Substitutions in a minibinder against a HicB-like antitoxin

Target, a HicB-like antitoxin domain-containing protein (possibly one domain of it): MFDFPVTLEAQPEGGFVATFPDVPEAITQGEDEDEALLYAVDALETALTFYLEARRPLPVPSAADGRPTVRPSALECAKLGVYQAMTEQGIRKAELARRLGWHMPQVDRLLDLKHASRLDQIEAAARVLGRTLEVRVS

Starting design, a 68-residue minibinder: KEEIKELIKEYFYRALPRLPNYEKFEKIFNEAIEEAYEKNKDKSEEELKKALIEAYFEVAKEFQKLLQ

Structure prediction before any mutation:
């Protein structure tokens, strides 16, 4: 689950700065709270891309505790879930490629949050990691 | 390789134009990124990208201190 609490701070000159307690690298701003939250999605997604590219463990979201939360797109959440499972199991890209019968560029694209991967490829990756991709439209 | 540096800079510039002390943040960021680039430009593209991202992460810690 990748719902991260966000802190909005009104600025003396107007507007709001959005920061994430659990993702210090994600900082943005907007003219009002709605705009700051909208831009906060992009800031979060960009910072998480950097975590994947640096091969860092993902930050763990804190409890919301009444704060607003922001999450990546559904596609990106699915990719993050695959990456998190790899991290938890100590599975590197080459081993994932071997299990899937893929060439390394296919794994690179799967783990590229900016690439529009096919859902069936994400499901296949989850399955070889012993995971199930569940989708809900609420 | 210059593209990777510019991508990281682009993310930074999206956040900063409205912050107090913008010039100080910009100076800290640019110095760290240029230093990491010069130390790593002869390495592989993957190694350079990781070094620039790590430099950005270290600068982000400083930004959090300055926002308080």
């Amino acid at each position: 689950m990748f719902d991260f609490p966000v802190t909005l701070e009104a600025q003396p000159e107007g507007g709001f700065v959005a920061t994430f307690p659990d993702v210090p690298e994600a900082i943005t701003q907007g003219e009002d709270e709605d705009e700051a939250l909208l831009y906060a999605v992009d800031a979060l997604e960009t910072a998480l891309t950097f975590y994947l590219e640096a091969r860092r463990p993902l930050p763990v979201p804190s409890a919301a505790d009444g704060r607003p939360t922001v999450r990546p797109s559904a596609l990106e959440c699915a990719k993050l879930g695959v990456y998190q499972a790899m991290t938890e199991q100590g599975i590197r890209k080459a081993e994932l490629a071997r299990r899937l019968g893929w060439h390394m560029p296919q794994v690179d694209r799967l783990l590229d949050l900016k690439h529009a991967s096919r859902l069936d490829q994400i499901e296949a990756a989850a399955r070889v990691l012993g995971r199930t991709l569940e989708v809900r439209v609420s | 390789k210059e593209e990777i540096k510019e991508l990281i800079k682009e993310y930074f510039y999206r956040a900063l134009p409205r912050l107090p002390n913008y010039e100080k943040f910009e100076k800290i960021f640019n110095e760290a990124i240029e230093e990491a680039y010069e130390k790593n430009k002869d390495k592989s593209e993957e190694e350079l990208k990781k070094a620039l991202i790590e430099a950005y992460f270290e600068v982000a810690k400083e930004f959090q201190k300055l926002l308080q």

The site on the target combines a helical surface (Asp42, Ala43, Thr46, Phe50, Tyr51, Glu53 and Ala54), a strand bearing Ile27 and Gln29, and the loop residues Pro24, Glu25 and Arg56. The starting binder meets it with Ile8, Tyr11, Arg14 and Ala15 of helix 1, Arg18 of the following loop, and Lys50, Ile53, Glu54, Tyr56, Phe57, Ala60, Phe63 and Gln64 of helix 3. Each trial makes one substitution in the running best, initially the starting design. Nothing here is measured; all structures and effects on binding are a model's predictions.

Trial 1. F57V is likely a large setback and is not kept. In helix 3 of the binder, Phe57 lies against target Glu25, Phe50, Tyr51 and Arg56. With valine there, the binder cannot be placed reliably on the target. The short, branched side chain probably leaves empty much of the space that the ring fills.

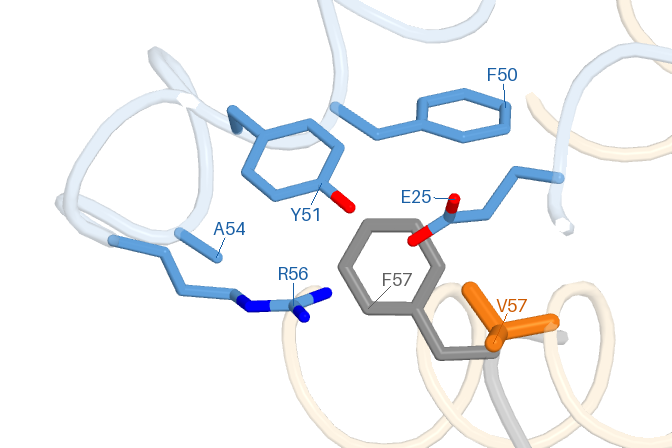
F57V, with the old side chain in gray, the new one in orange, and target Glu25, Phe50, Tyr51, Ala54 and Arg56 in blue. These views use one predicted model apiece and draw its polar contacts as dashes; the text goes by what most predictions agree on, which may be fewer bonds.

Trial 2. Next to the running best, the I53R variant is predicted to bind far worse. Binder Ile53, a helical turn from Phe57, rests on target Phe50, Glu53 and Ala54, whereas the variant yields no trustworthy complex. A long, charged side chain seems ill suited to this largely nonpolar contact, even with a glutamate nearby. Ile53 stays.

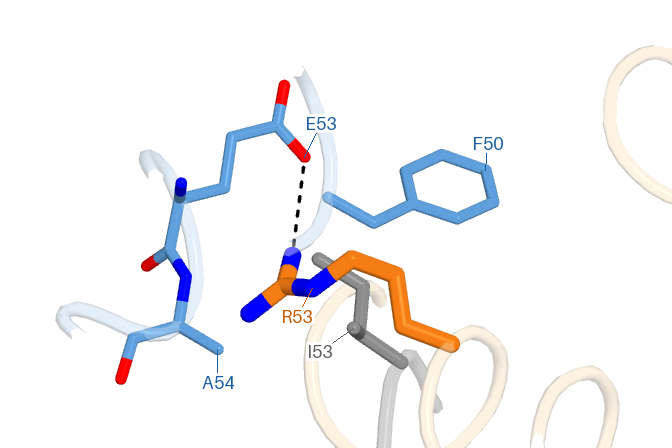
I53R beside target Phe50, Glu53 and Ala54.

Trial 3. Carrying A15V, the binder is expected to bind about as well as the running best. Ala15 in helix 1 sits against target Ile27, and valine only grazes that residue and target Thr28. The added methyl groups appear to find little surface to bury, and alanine is retained.

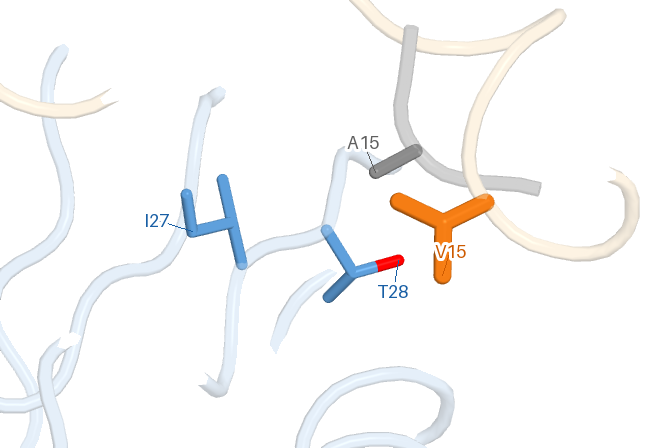
A15V with target Ile27 and Thr28.

Trial 4. Against the running best, F57E is predicted to make a much poorer binder and is dropped. No dependable binding arrangement emerges, so new contacts cannot be assigned. Glutamate removes the ring that meets target Phe50 and Tyr51 and would bring negative charge near target Glu25. Any attraction to target Arg56 is apparently too little to compensate.

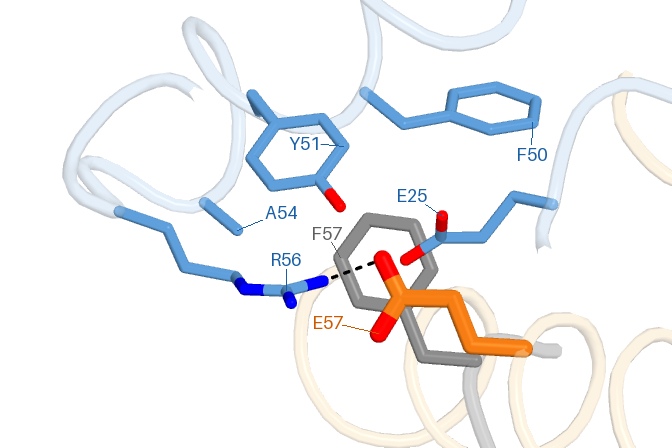
F57E among target Glu25, Phe50, Tyr51 and Arg56.

Trial 5. For R14V versus the running best, the prediction is that the variant binds more weakly. Arg14 in helix 1 forms a salt bridge with target Asp42, while valine, short and uncharged, makes no lasting contact. A new bridge from binder Lys49 to target Glu53 does not seem to cover the loss, and Arg14 remains.

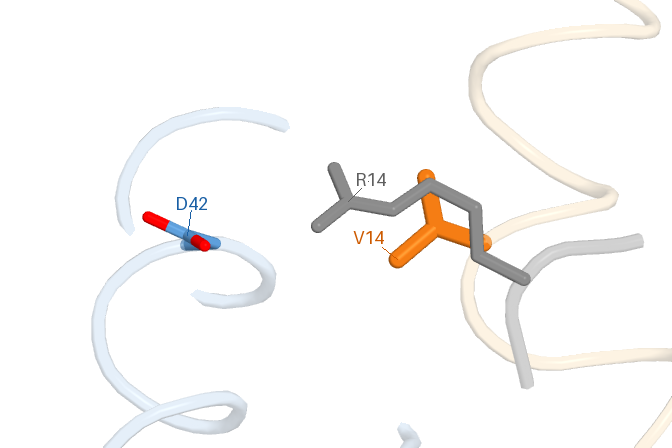
R14V opposite target Asp42.

Trial 6. F57Y is likely a major setback and is discarded. Tyrosine preserves the aromatic ring and adds only a hydroxyl, yet the binder's position on the target becomes uncertain. The space bounded by target Glu25, Phe50, Tyr51 and Arg56 may accommodate neither the extra length nor the polarity.

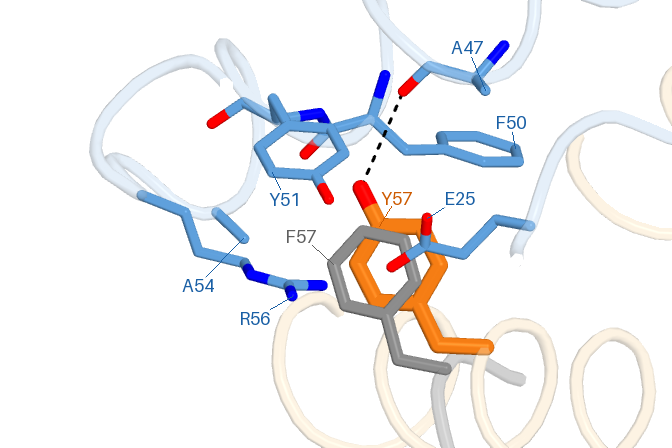
F57Y with target Glu25, Ala47, Phe50, Tyr51 and Arg56.

Trial 7. Next to the running best, the E46W variant is computed to bind about equally well. Glu46 in helix 3 has no persistent partner, and tryptophan reaches target Arg55. Elsewhere, binder Gln64 loses its hydrogen bond to the backbone of target Pro24. Gain and loss may cancel, and the substitution is not adopted.

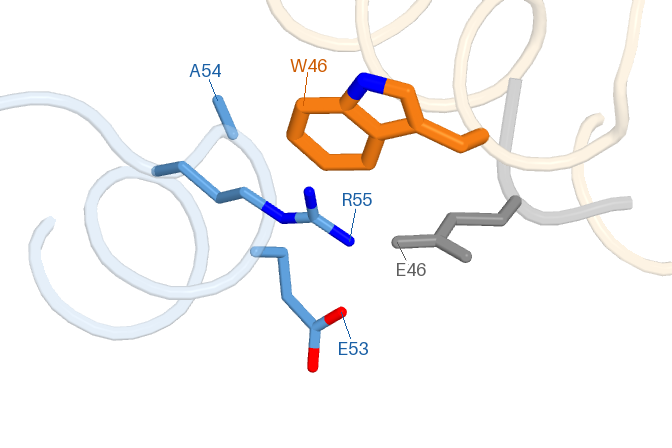
E46W near target Glu53, Ala54 and Arg55.

Trial 8. With A15G, predicted binding is hardly different from that of the running best. Glycine gives up the contact with target Ile27 and forms a backbone hydrogen bond to target Thr46. Binder Leu19 also meets target Gln29, and binder Lys49 pairs with target Glu53. These adjustments may offset the missing methyl group, but Ala15 stays.

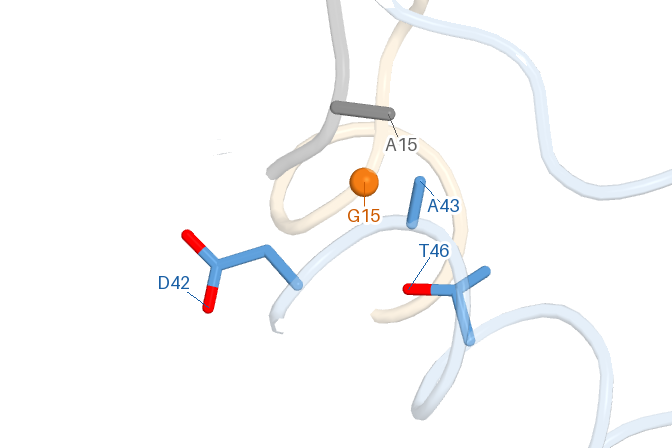
A15G with target Asp42, Ala43 and Thr46, the old binder overlaid on the new pose.

Trial 9. Against the running best, A15I is predicted to leave binding essentially unchanged and is not kept. Despite its bulk, isoleucine only brushes target Ile27, Thr28 and Ala43. Together with the valine and glycine results, this suggests that side-chain size matters little at binder position 15 over the range tried.

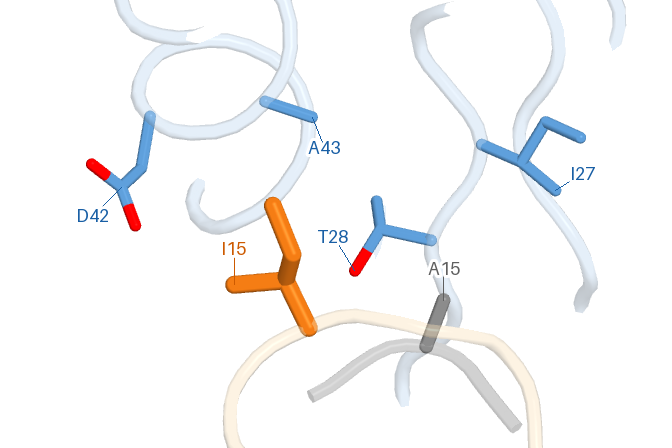
A15I beside target Ile27, Thr28, Asp42 and Ala43.

Trial 10. For K50I versus the running best, the variant is modelled to bind tighter, and it becomes the new running best. Both lysine and isoleucine at this helix 3 position lean on target Ala54, so the contacts alone do not explain the gain. A compact hydrocarbon side chain may suit the alanine methyl better than a flexible, charged one does.

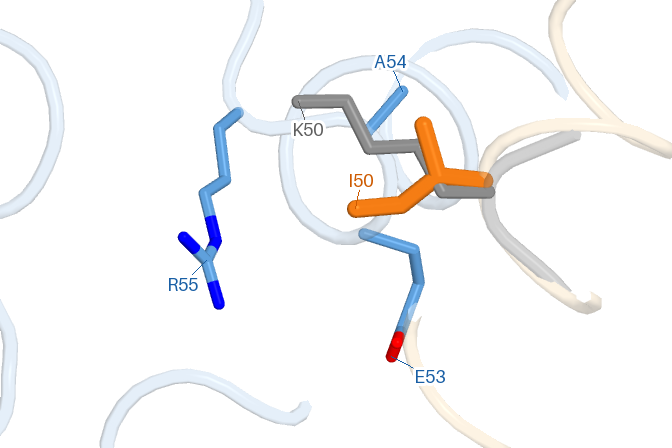
K50I facing target Glu53, Ala54 and Arg55.

Trial 11. Q64Y is likely a wash and is set aside. Gln64, late in helix 3, touches target Pro24 and hydrogen-bonds to its backbone. Tyrosine trades that bond for broader packing over target Thr19, Pro21 and Pro24. Binder Lys61 now meets target Pro24 and Glu25 but approaches the like-charged target Arg56. Binder Arg14 loses a hydrogen bond to target Thr46, and binder Tyr56 its packing against target Glu25. These changes plausibly balance.

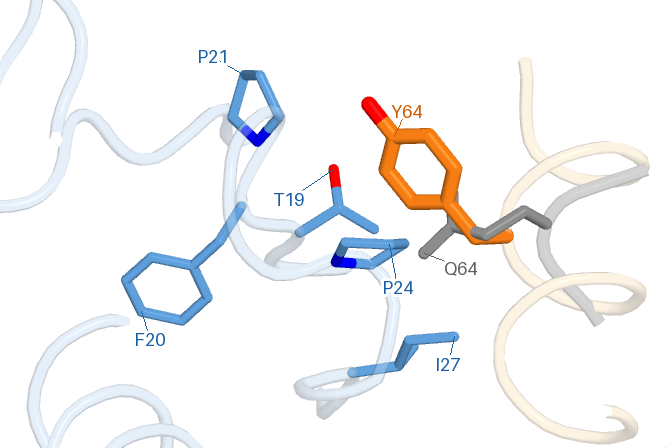
Q64Y with target Thr19, Phe20, Pro21, Pro24 and Ile27.

Trial 12. Next to the running best, the Y11N variant is expected to bind worse. Tyr11 in helix 1 hydrogen-bonds to the backbone of target Glu25 and lays its ring on target Thr46 and Phe50. Asparagine keeps the bond but not the packing, which suggests that the ring matters. Other contacts shift too: binder Leu7 gains target Phe50, for example, while binder Arg14 exchanges a hydrogen bond to target Thr46 for one to target Gln29. Tyr11 is retained.

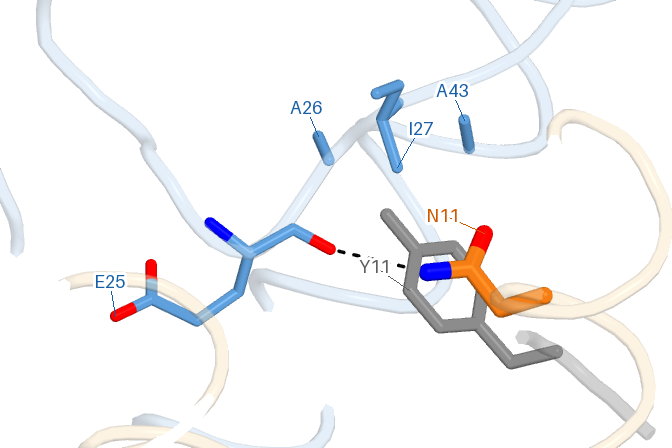
Y11N with target Glu25, Ala26, Ile27 and Ala43, the old binder overlaid on the new pose.

Trial 13. Carrying I50A, the design is predicted to be a far weaker binder than the running best. Alanine does not maintain the contact of Ile50 with target Ala54, and binder Tyr56 stops packing against target Glu25. Because alanine is also uncharged, the earlier benefit of isoleucine probably involves nonpolar bulk and not just removal of the lysine charge. Ile50 stays.

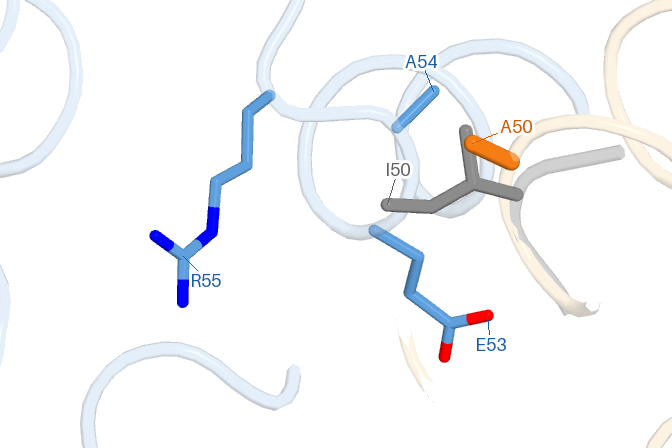
I50A facing target Glu53, Ala54 and Arg55.

Trial 14. Against the running best, L19M is predicted to give a poorer binder and is dropped. Leu19, in the loop after helix 1, contacts target Val17. Methionine lies on target Ile27 instead, binder Pro20 takes up target Val17, and binder Tyr56 loses its packing on target Glu25. Branched leucine may seat the loop on these strands better than the more flexible methionine.

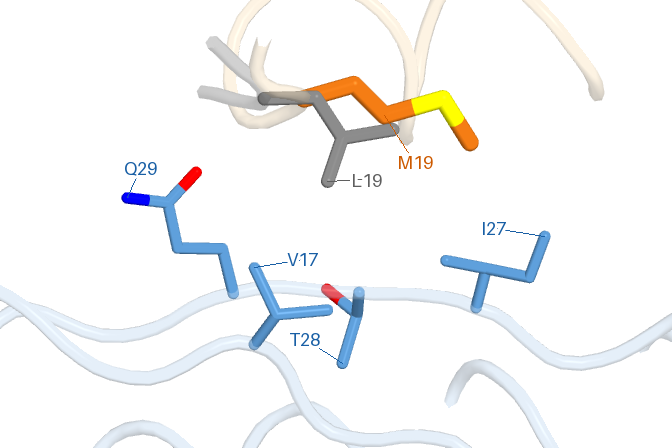
L19M near target Val17, Ile27, Thr28 and Gln29.

Trial 15. For F57Y versus the running best, which now includes K50I, the variant is computed to bind much more weakly. This time the contacts can be read: tyrosine keeps target Glu25, Phe50 and Arg56 but loses Tyr51. Binder Gln64 gains target Thr19, while binder Leu19 leaves target Val17. The hydroxyl again appears to disturb the fit of the ring, and Phe57 remains.

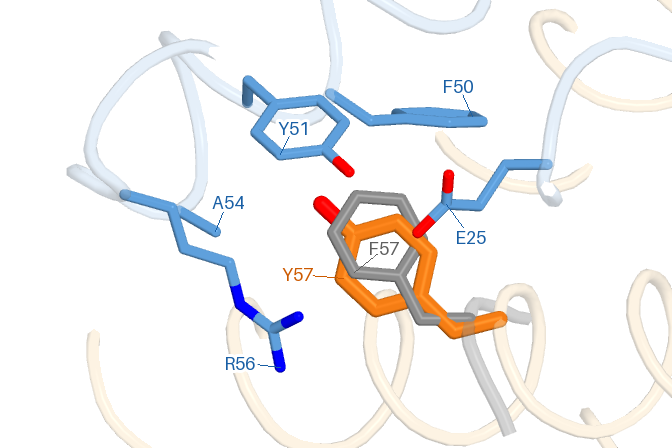
F57Y among target Glu25, Phe50, Tyr51, Ala54 and Arg56.

Trial 16. L16Y is likely a large improvement and joins K50I in the running best. Leucine and tyrosine at this helix 1 position both contact target Ile27, but the interface changes elsewhere. Binder Ile4 reaches target Phe50, and binder Tyr11 leaves that ring, gaining target Ala43 and a hydrogen bond to the backbone of target Ile27. Binder Ile50 parts from target Ala54. The broader aromatic side chain may settle helix 1 more favorably along the target strand.

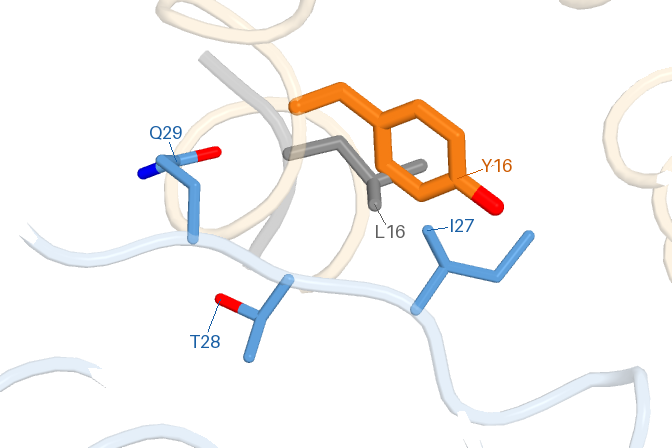
L16Y beside target Ile27, Thr28 and Gln29.

Trial 17. Next to the running best, the Q64Y variant is predicted to bind worse and is not kept. Tyrosine covers target Thr19 and Pro24 but forfeits the glutamine's hydrogen bond to the Pro24 backbone and its contact with target Ile27. Binder Lys61 again meets target Pro24 and nears the positive charge of target Arg56. The same substitution is neutral in trial 11, perhaps because Gln64 there has no contact with target Ile27 to lose.

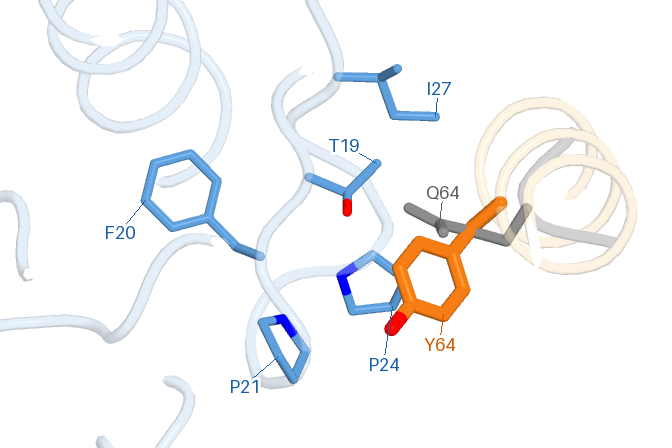
Q64Y alongside target Thr19, Phe20, Pro21, Pro24 and Ile27.

The best design overall carries L16Y+K50I and is predicted to bind far better than the starting design, with a confidently modelled interface.

Final design: KEEIKELIKEYFYRAYPRLPNYEKFEKIFNEAIEEAYEKNKDKSEEELKIALIEAYFEVAKEFQKLLQ

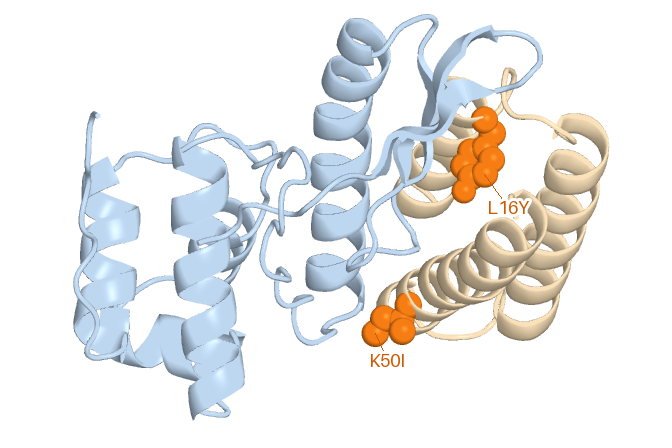
The whole final complex, with the target in pale blue, the binder in pale orange and the L16Y+K50I side chains as orange spheres.

The predictions favor a closely fitted nonpolar core over target Phe50, Tyr51 and Ala54. Binder position 57 calls for phenylalanine, since valine, glutamate and even tyrosine are heavily penalized, and position 53 strongly prefers isoleucine to arginine. At binder position 50, isoleucine outperforms lysine and alanine, although its direct contact is absent from the final model.

Along the target strands, the favored binder has tyrosine at 16 against target Ile27, tyrosine at 11 to combine packing with a backbone hydrogen bond, and leucine at 19 against target Val17. Polar contacts complete the interface: binder Arg14 pairs with target Asp42, and binder Gln64 bonds to the backbone of target Pro24. The final model also shows binder Tyr56 bonded to the backbone of target Glu25, and salt bridges from binder Arg18, Lys49 and Glu54, but no trial tests these positions.

The predictions argue against altering binder Phe57, putting arginine at 53, shrinking the side chains at 11, 14 or 50, placing methionine at 19, or using tyrosine at 64 once Tyr16 is present. Binder positions 15 and 46 tolerate the substitutions tried, but added bulk there brings no predicted gain.